Scientist: The target is the peptidase C-terminal archaeal/bacterial domain-containing protein from Sandaracinus amylolyticus.

Target sequence: MMKIRSVVMALGCVGLAACSGGSDSASAAVTLSGPGFAATTLRGTAGGPQAGSALGGDCIGQFPTSAQHTVTVGAAIPMLRVLVNGGPEADTTLAVRRPDGTVVCNDDSGDPGNSLNPIVEIANAAPGQYQVYVGGYSTGDTWASYTLGFSEQAGQYPSQVVAAP

Starting minibinder: NKHYSAEEKLAMIKVIKGWPKLAEKKEKEGLSEEELEKLVEELMEKYNVSEENIEEVREILKYLENMSFEEKPEEAHRIARAIAQ

Folding the sequences together gives this model.
Amino acid sequence: MMKIRSVVMALGCVGLAACSGGSDSASAAVTLSGPGFAATTLRGTAGGPQAGSALGGDCIGQFPTSAQHTVTVGAAIPMLRVLVNGGPEADTTLAVRRPDGTVVCNDDSGDPGNSLNPIVEIANAAPGQYQVYVGGYSTGDTWASYTLGFSEQAGQYPSQVVAAP
Amino acid sequence: NKHYSAEEKLAMIKVIKGWPKLAEKKEKEGLSEEELEKLVEELMEKYNVSEENIEEVREILKYLENMSFEEKPEEAHRIARAIAQ
Repeated sequence: MMKIRSVVMALGCVGLAACSGGSDSASAAVTLSGPGFAATTLRGTAGGPQAGSALGGDCIGQFPTSAQHTVTVGAAIPMLRVLVNGGPEADTTLAVRRPDGTVVCNDDSGDPGNSLNPIVEIANAAPGQYQVYVGGYSTGDTWASYTLGFSEQAGQYPSQVVAAP
Repeated sequence: NKHYSAEEKLAMIKVIKGWPKLAEKKEKEGLSEEELEKLVEELMEKYNVSEENIEEVREILKYLENMSFEEKPEEAHRIARAIAQ
């Protein structure tokens, strides 16, 4: 019921976290404090009308015109892996815009649970804001639910560390 | 039945899934078969398809050519899932 901005006007300042996960929480900003950051996940729906080429990387798929998530990195992280679990059937794609504006893309990871789940790896992730876009490979509209996660460990895959949607 | 390493599977998957966009580009821009072939070679090099797997990937792409443009990504996805198994 409560919206972030209008809910504040209702004077309750919500904890929208538990109940608001599935709403259009484009403001579902998350902060990764630095190495050893606390586990966190975000949810969303993949896809949109924007071709991945418009993001400035070699991204395959159809993406929303604005990022579903903003991730703030508080202190440099030696290895940051951004993980998407779209479930056992979906073919999601992933683009991450770094604070310097450059984009890293991936569409397949070899995940044992679904090898088409993507991972983006960012070595020496600088502090700052990252924009996360989750797309769909074959039809890019809002067709797949996903759970987004983060890891510092090589060899971890979405289906192993991020709950299915 | 041939066994692929995990790295070989992923390379093949990325080329197969990337190809429908090249086929669409050929149609929209009027590229020659030679120009498309160059783009396919660049894609295989980008993802490091091993020499022994190049011909199999080409046969898969030849099969995909028979699909409509709407069907190409769907069939590429199905083949990619089969390879991933």

The structures and binding effects here are model predictions, so experiments might show something different.

The first trial puts proline in place of the binder's Ala76, which grazes the target's Tyr137 from helix 4. What happens?

Colleague: It ranks worse, and no reliable binding pose emerges. Proline lacks a backbone amide hydrogen, so it may distort the helix. The starting design remains our reference.

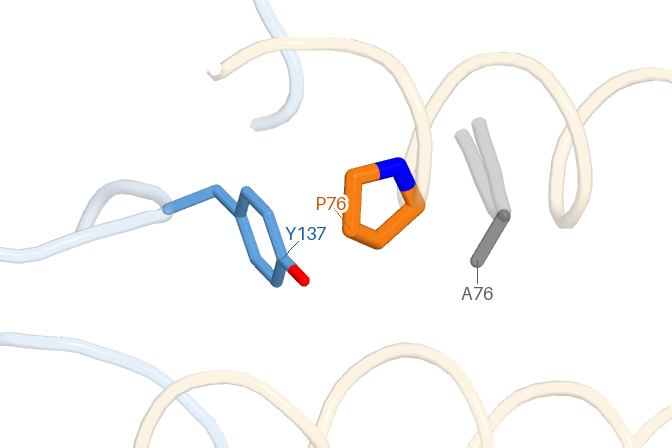
Proline in place of Ala76 near Tyr137, with the old side chain gray, the new one orange and target residues blue. In every panel, a dashed line is a polar contact in that particular model; the discussion ignores those that don't recur across predictions.

Scientist: What about glycine in place of the binder's Lys21, in helix 1, which just brushes the target's Cys59?

Colleague: Predicted affinity decreases, again without a trustworthy pose. So faint a contact hardly explains that, but glycine's flexibility could weaken the helix.

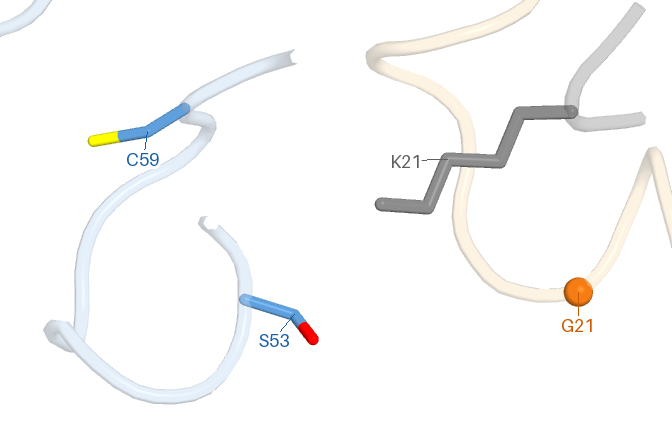
Glycine in place of Lys21, overlaid on the earlier pose near the target's Ser53 and Cys59.

Scientist: In the same binder helix, Gly18 scarcely reaches the target's Ile60. What does arginine in its place do?

Colleague: That design is predicted to bind more tightly and becomes the reference. Arg18 lies against Ile60 and forms a salt bridge with the target's Asp107. Its long stem and charged tip seem to suit a hydrophobic residue beside an acid. The binder's Lys17 also gains contact with Ile60, though its His77 loses a hydrogen bond to the target's Asp91.

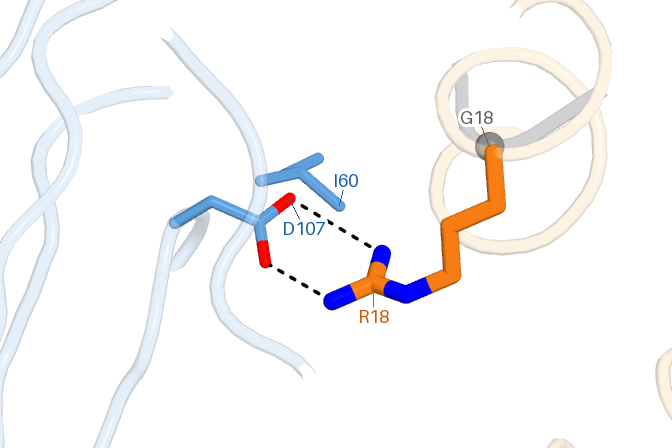
Arginine in place of Gly18, with the target's Ile60 and Asp107.

Scientist: Now take valine in place of that Arg18, with lysine in place of the binder's Arg81. From helix 4, Arg81 rests on the target's Glu89 and Leu116 and hydrogen-bonds to the Glu89 backbone.

Colleague: The pair ranks far worse, with no dependable pose. Valine cannot form the salt bridge, and lysine keeps the charge but lacks arginine's broad hydrogen-bonding tip. Either mutation could be responsible.

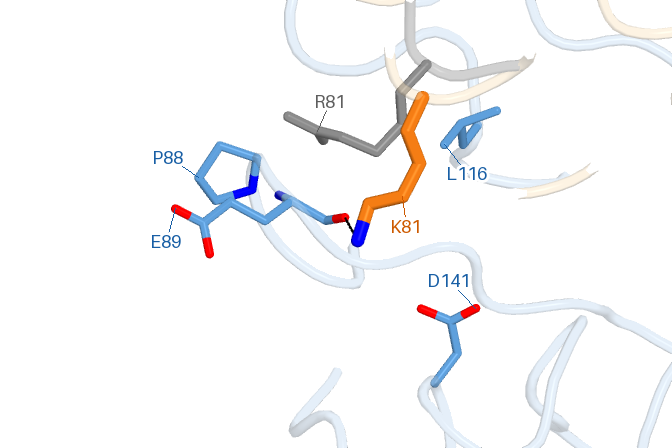
Lysine in place of Arg81, with the target's Pro88, Glu89, Leu116 and Asp141.

Scientist: The binder's Lys17, in helix 1, forms salt bridges with the target's Asp91, Asp107 and Asp108. It also lies against Ile60, Asp108 and Tyr137, and has a backbone hydrogen bond with Tyr137. How does phenylalanine in its place fare?

Colleague: Predicted affinity decreases sharply, and the binder can't be placed with confidence. A neutral ring probably leaves the clustered aspartates without a countercharge.

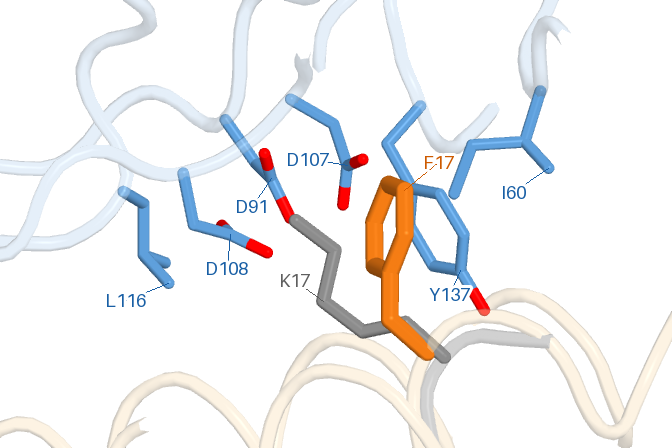
Phenylalanine in place of Lys17, overlaid on the earlier pose among the target's Asp91, Asp107, Asp108 and Tyr137.

Scientist: And phenylalanine in place of the binder's Leu10, which sits against the target's Asp108 from helix 1?

Colleague: It is predicted to bind more weakly. The ring touches the target's Asp108 and Ser109, and the binder's His77 regains its bond to Asp91. But the binder's Lys46 loses a salt bridge to the target's Asp58, and its Lys17 and Ala76 slip off Ile60 and Tyr137, respectively. The extra bulk may shift the whole binder.

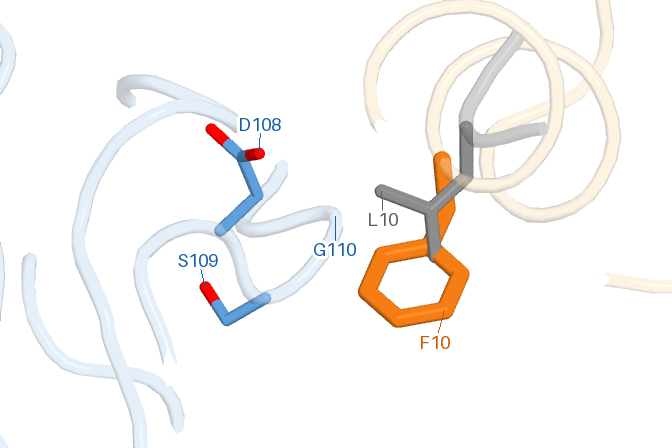
Phenylalanine in place of Leu10, with the target's Asp108, Ser109 and Gly110.

Scientist: Back among the target's aspartates, what about methionine in place of the binder's Lys17?

Colleague: The mutation is predicted to destabilize the complex severely, leaving no credible pose. Methionine is long and flexible like lysine, which suggests that shape without charge is insufficient.

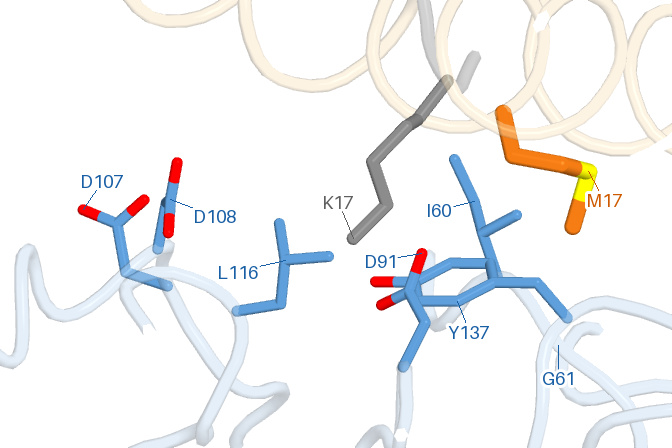
Methionine in place of Lys17, with the target's Ile60, Asp91, Asp107, Asp108 and Tyr137.

Scientist: Suppose histidine in place of Lys17 faces those same aspartates.

Colleague: That ranks far worse too, and the pose is uncertain. Histidine is shorter and mostly uncharged at neutral pH, so it probably can't reproduce the salt bridges.

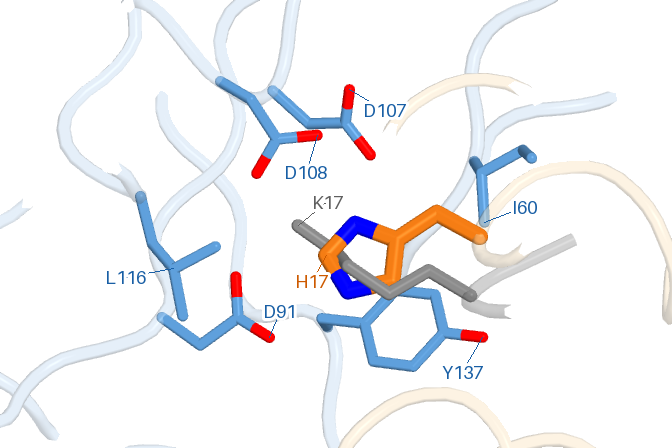
Histidine in place of Lys17, with the target's Asp91, Asp107, Asp108 and Tyr137.

Scientist: And glutamate in place of Lys17, at that same acidic site?

Colleague: Predicted affinity decreases steeply, with no convincing pose. Glutamate removes the positive charge and adds a negative one that the aspartates would likely repel.

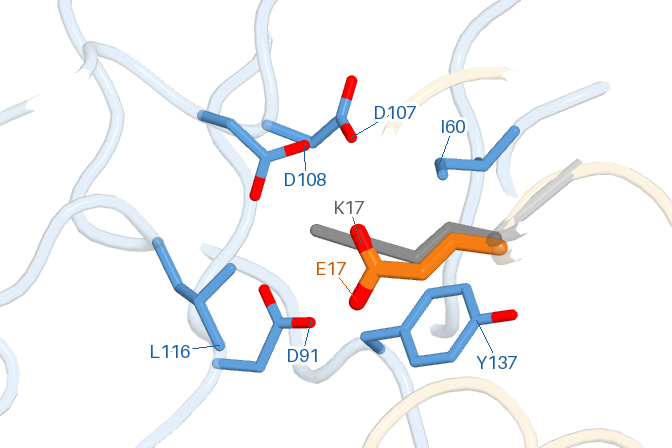
Glutamate in place of Lys17, overlaid on the earlier pose near the target's Asp91, Asp107 and Asp108.

Scientist: The binder's Glu41, in helix 2, has no consistent contact with the target. What comes of arginine in its place?

Colleague: It ranks better and is carried forward as the reference. Arg41 makes no lasting contact either, so the interface doesn't explain the gain. A more positive binder might suit this acidic surface, but that is speculation.

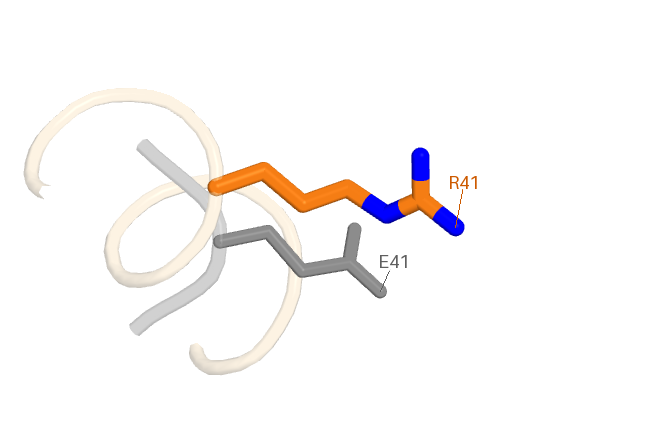
Arginine in place of Glu41, with no target residue close enough to draw.

Scientist: The next trial combines histidine in place of the binder's Lys14 with valine in place of its Arg81. From helix 1, Lys14 forms a salt bridge with the target's Asp107 and hydrogen-bonds to Asn106 and the Asp108 backbone. Arg81 leans on the target's Glu89 and bonds to its backbone.

Colleague: This design is predicted to bind much more weakly, and no reliable pose is found. Both mutations remove a long, positive hydrogen-bond donor, which plausibly matters, but their effects can't be separated.

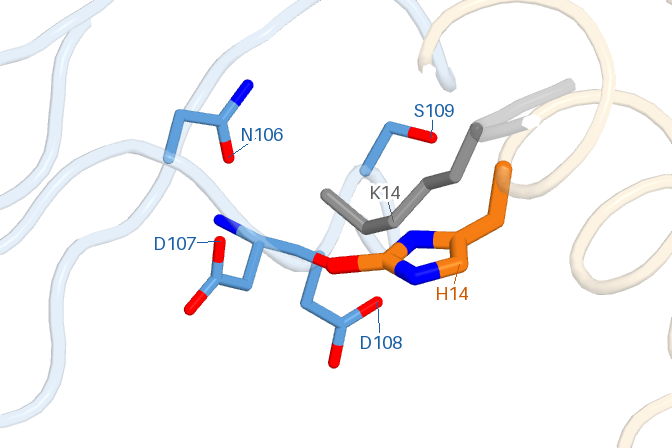
Histidine in place of Lys14, with the target's Asn106, Asp107, Asp108 and Ser109.

Scientist: What about alanine in place of the binder's Pro73, in helix 4, which lightly touches the target's Tyr137 and Ser138?

Colleague: Predicted affinity is about unchanged, so the reference stays. Alanine skims the same residues, suggesting that proline's ring contributes nothing special.

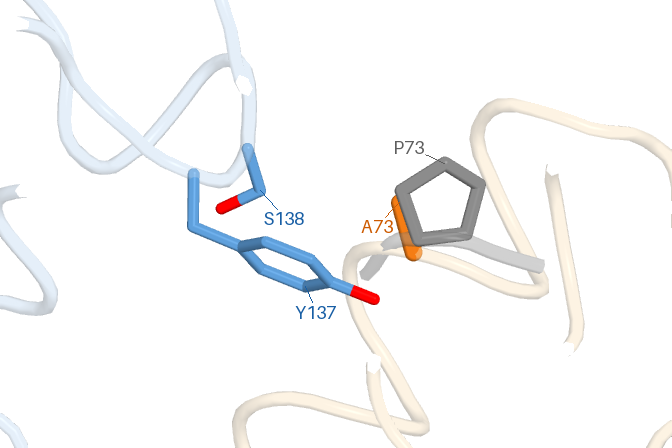
Alanine in place of Pro73, with the target's Tyr137 and Ser138.

Scientist: Now consider glutamine in place of the binder's Lys21, with serine in place of its His77. Lys21 grazes the target's Cys59 and Ile60. His77, in helix 4, rests on the target's Asp91 and Tyr137 and hydrogen-bonds to Ser138 and Asp141.

Colleague: Together they are predicted to stabilize the complex, giving a new reference. Gln21 only brushes the target's Ser53, Cys59 and Ile60, while Ser77 hydrogen-bonds to Asp91 and touches Tyr137. The binder's Pro73 settles against Tyr137 and Ser138, and its Arg81 bonds to the target's Asn114, though its Glu74 loses a bond to the target's Thr139 backbone. A smaller residue may let helix 4 sit more snugly, but neither mutation can take the credit alone.

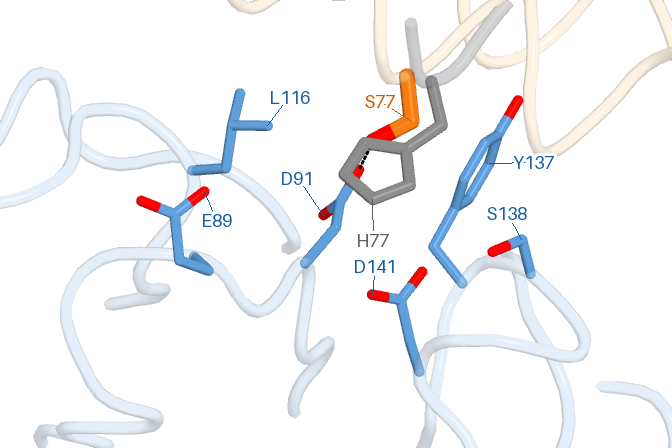
Serine in place of His77, with the target's Asp91, Tyr137, Ser138 and Asp141.

Scientist: The binder's Arg18 now forms salt bridges with the target's Asp58 and Asp107 while covering Ile60. Its Glu74, in helix 4, barely meets the target's Ser138 and Gly140. What about tryptophan in place of Arg18, with arginine in place of Glu74?

Colleague: Predicted affinity decreases greatly, and no pose is dependable. Losing Arg18's salt bridges is a plausible cause, as with valine earlier, but both trials include a second mutation.

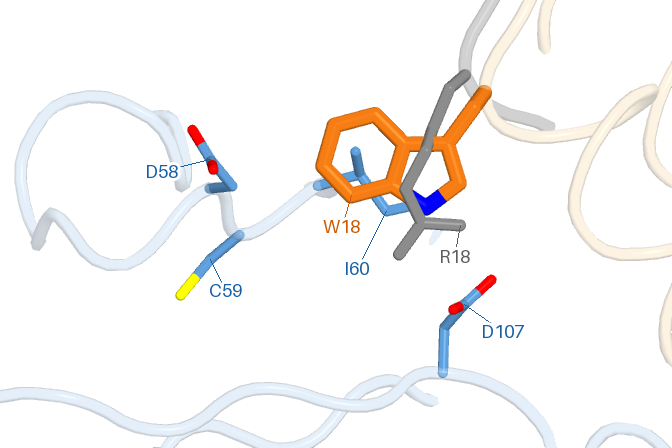
Tryptophan in place of Arg18, with the target's Asp58, Cys59, Ile60 and Asp107.

Scientist: In this reference, the binder's Lys17 still pairs with the target's Asp91, Asp107 and Asp108. How does methionine in its place do here?

Colleague: Once again it ranks far worse, without a credible pose. The mutations adopted since apparently can't compensate for the missing charge.

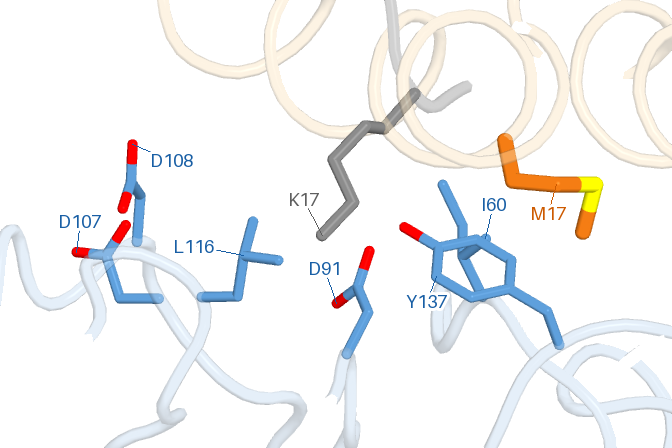
Methionine in place of Lys17, with the target's Asp91, Asp107, Asp108 and Tyr137.

Scientist: And serine in place of the binder's Lys46, which forms a salt bridge from helix 2 to the target's Asp58?

Colleague: It is predicted to destabilize the complex substantially. Ser46 has no lasting target contact. The binder's Lys14 also loses its salt bridge to Asp107, and its Pro73 lifts off Tyr137 and Ser138, although its Gln21 settles onto Ile60. Lys46 may therefore help orient the whole binder.

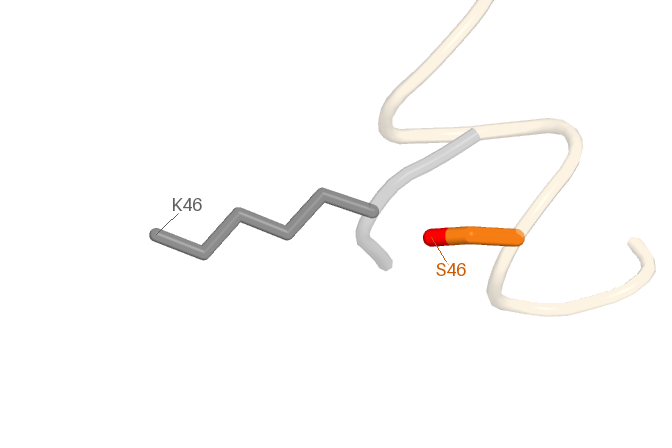
Serine in place of Lys46, with the old binder overlaid on the new pose and no target residue close enough to draw.

Scientist: What does isoleucine do in place of the binder's Pro73, which now rests on the target's Tyr137 and Ser138?

Colleague: The design is predicted to bind more tightly and becomes the reference. Ile73 lies against the same residues. The binder's Glu74 gains hydrogen bonds to the target's Thr139, and its Arg81 gains a salt bridge to Asp141. In exchange, the binder's Ser77 loses its bond to Asp91, and its Ala76 and Arg81 no longer press on Tyr137 and Glu89, respectively. Since alanine made little difference in an earlier reference, the larger hydrophobic side chain may be what helps, perhaps by reseating helix 4.

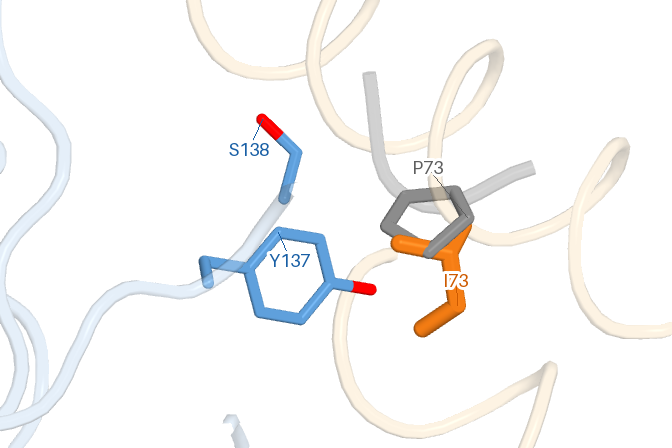
Isoleucine in place of Pro73, with the target's Tyr137 and Ser138.

Scientist: Which design is best overall?

Colleague: That one, carrying Arg18, Gln21, Arg41, Ile73 and Ser77. It ranks far better than the start, and its predicted interface is confident.

Final minibinder: NKHYSAEEKLAMIKVIKRWPQLAEKKEKEGLSEEELEKLVRELMEKYNVSEENIEEVREILKYLENMSFEEKIEEASRIARAIAQ

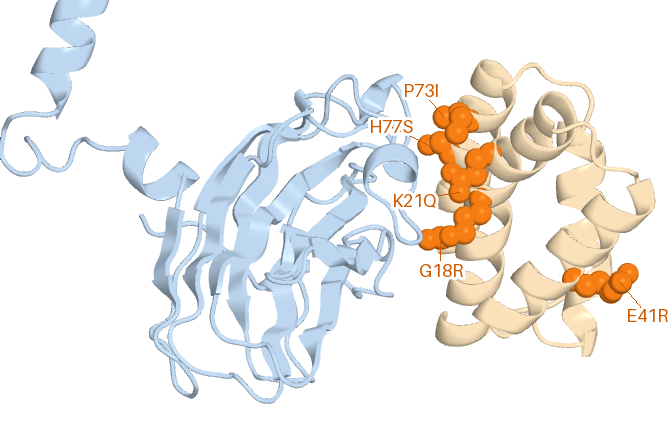
The final complex, with the target pale blue, the binder pale orange and side chains that differ from the start as orange spheres.

Scientist: So what does this target want from a binder?

Colleague: The predictions favor long, positive side chains facing its acidic loops. The clearest cases are the binder's Lys17, among the target's Asp91, Asp107 and Asp108, and its Lys46, beside Asp58. Arginine at binder position 18 is also favored, spanning Asp58 and Asp107 while covering Ile60. The binder's Lys14, bonding to Asn106 and the Asp108 backbone, and its Arg81, reaching Glu89, Leu116 and Asp141, look worth keeping, though neither is tested alone.

Around those charges, the predictions favor leucine over phenylalanine at binder position 10 and isoleucine at 73, against the target's Tyr137 and Ser138. Serine at 77 and glutamine at 21 are supported only as a pair, and arginine at 41 helps for unclear reasons. They argue against proline at 76, glycine at 21, serine at 46 and, most consistently, a neutral or acidic residue at 17.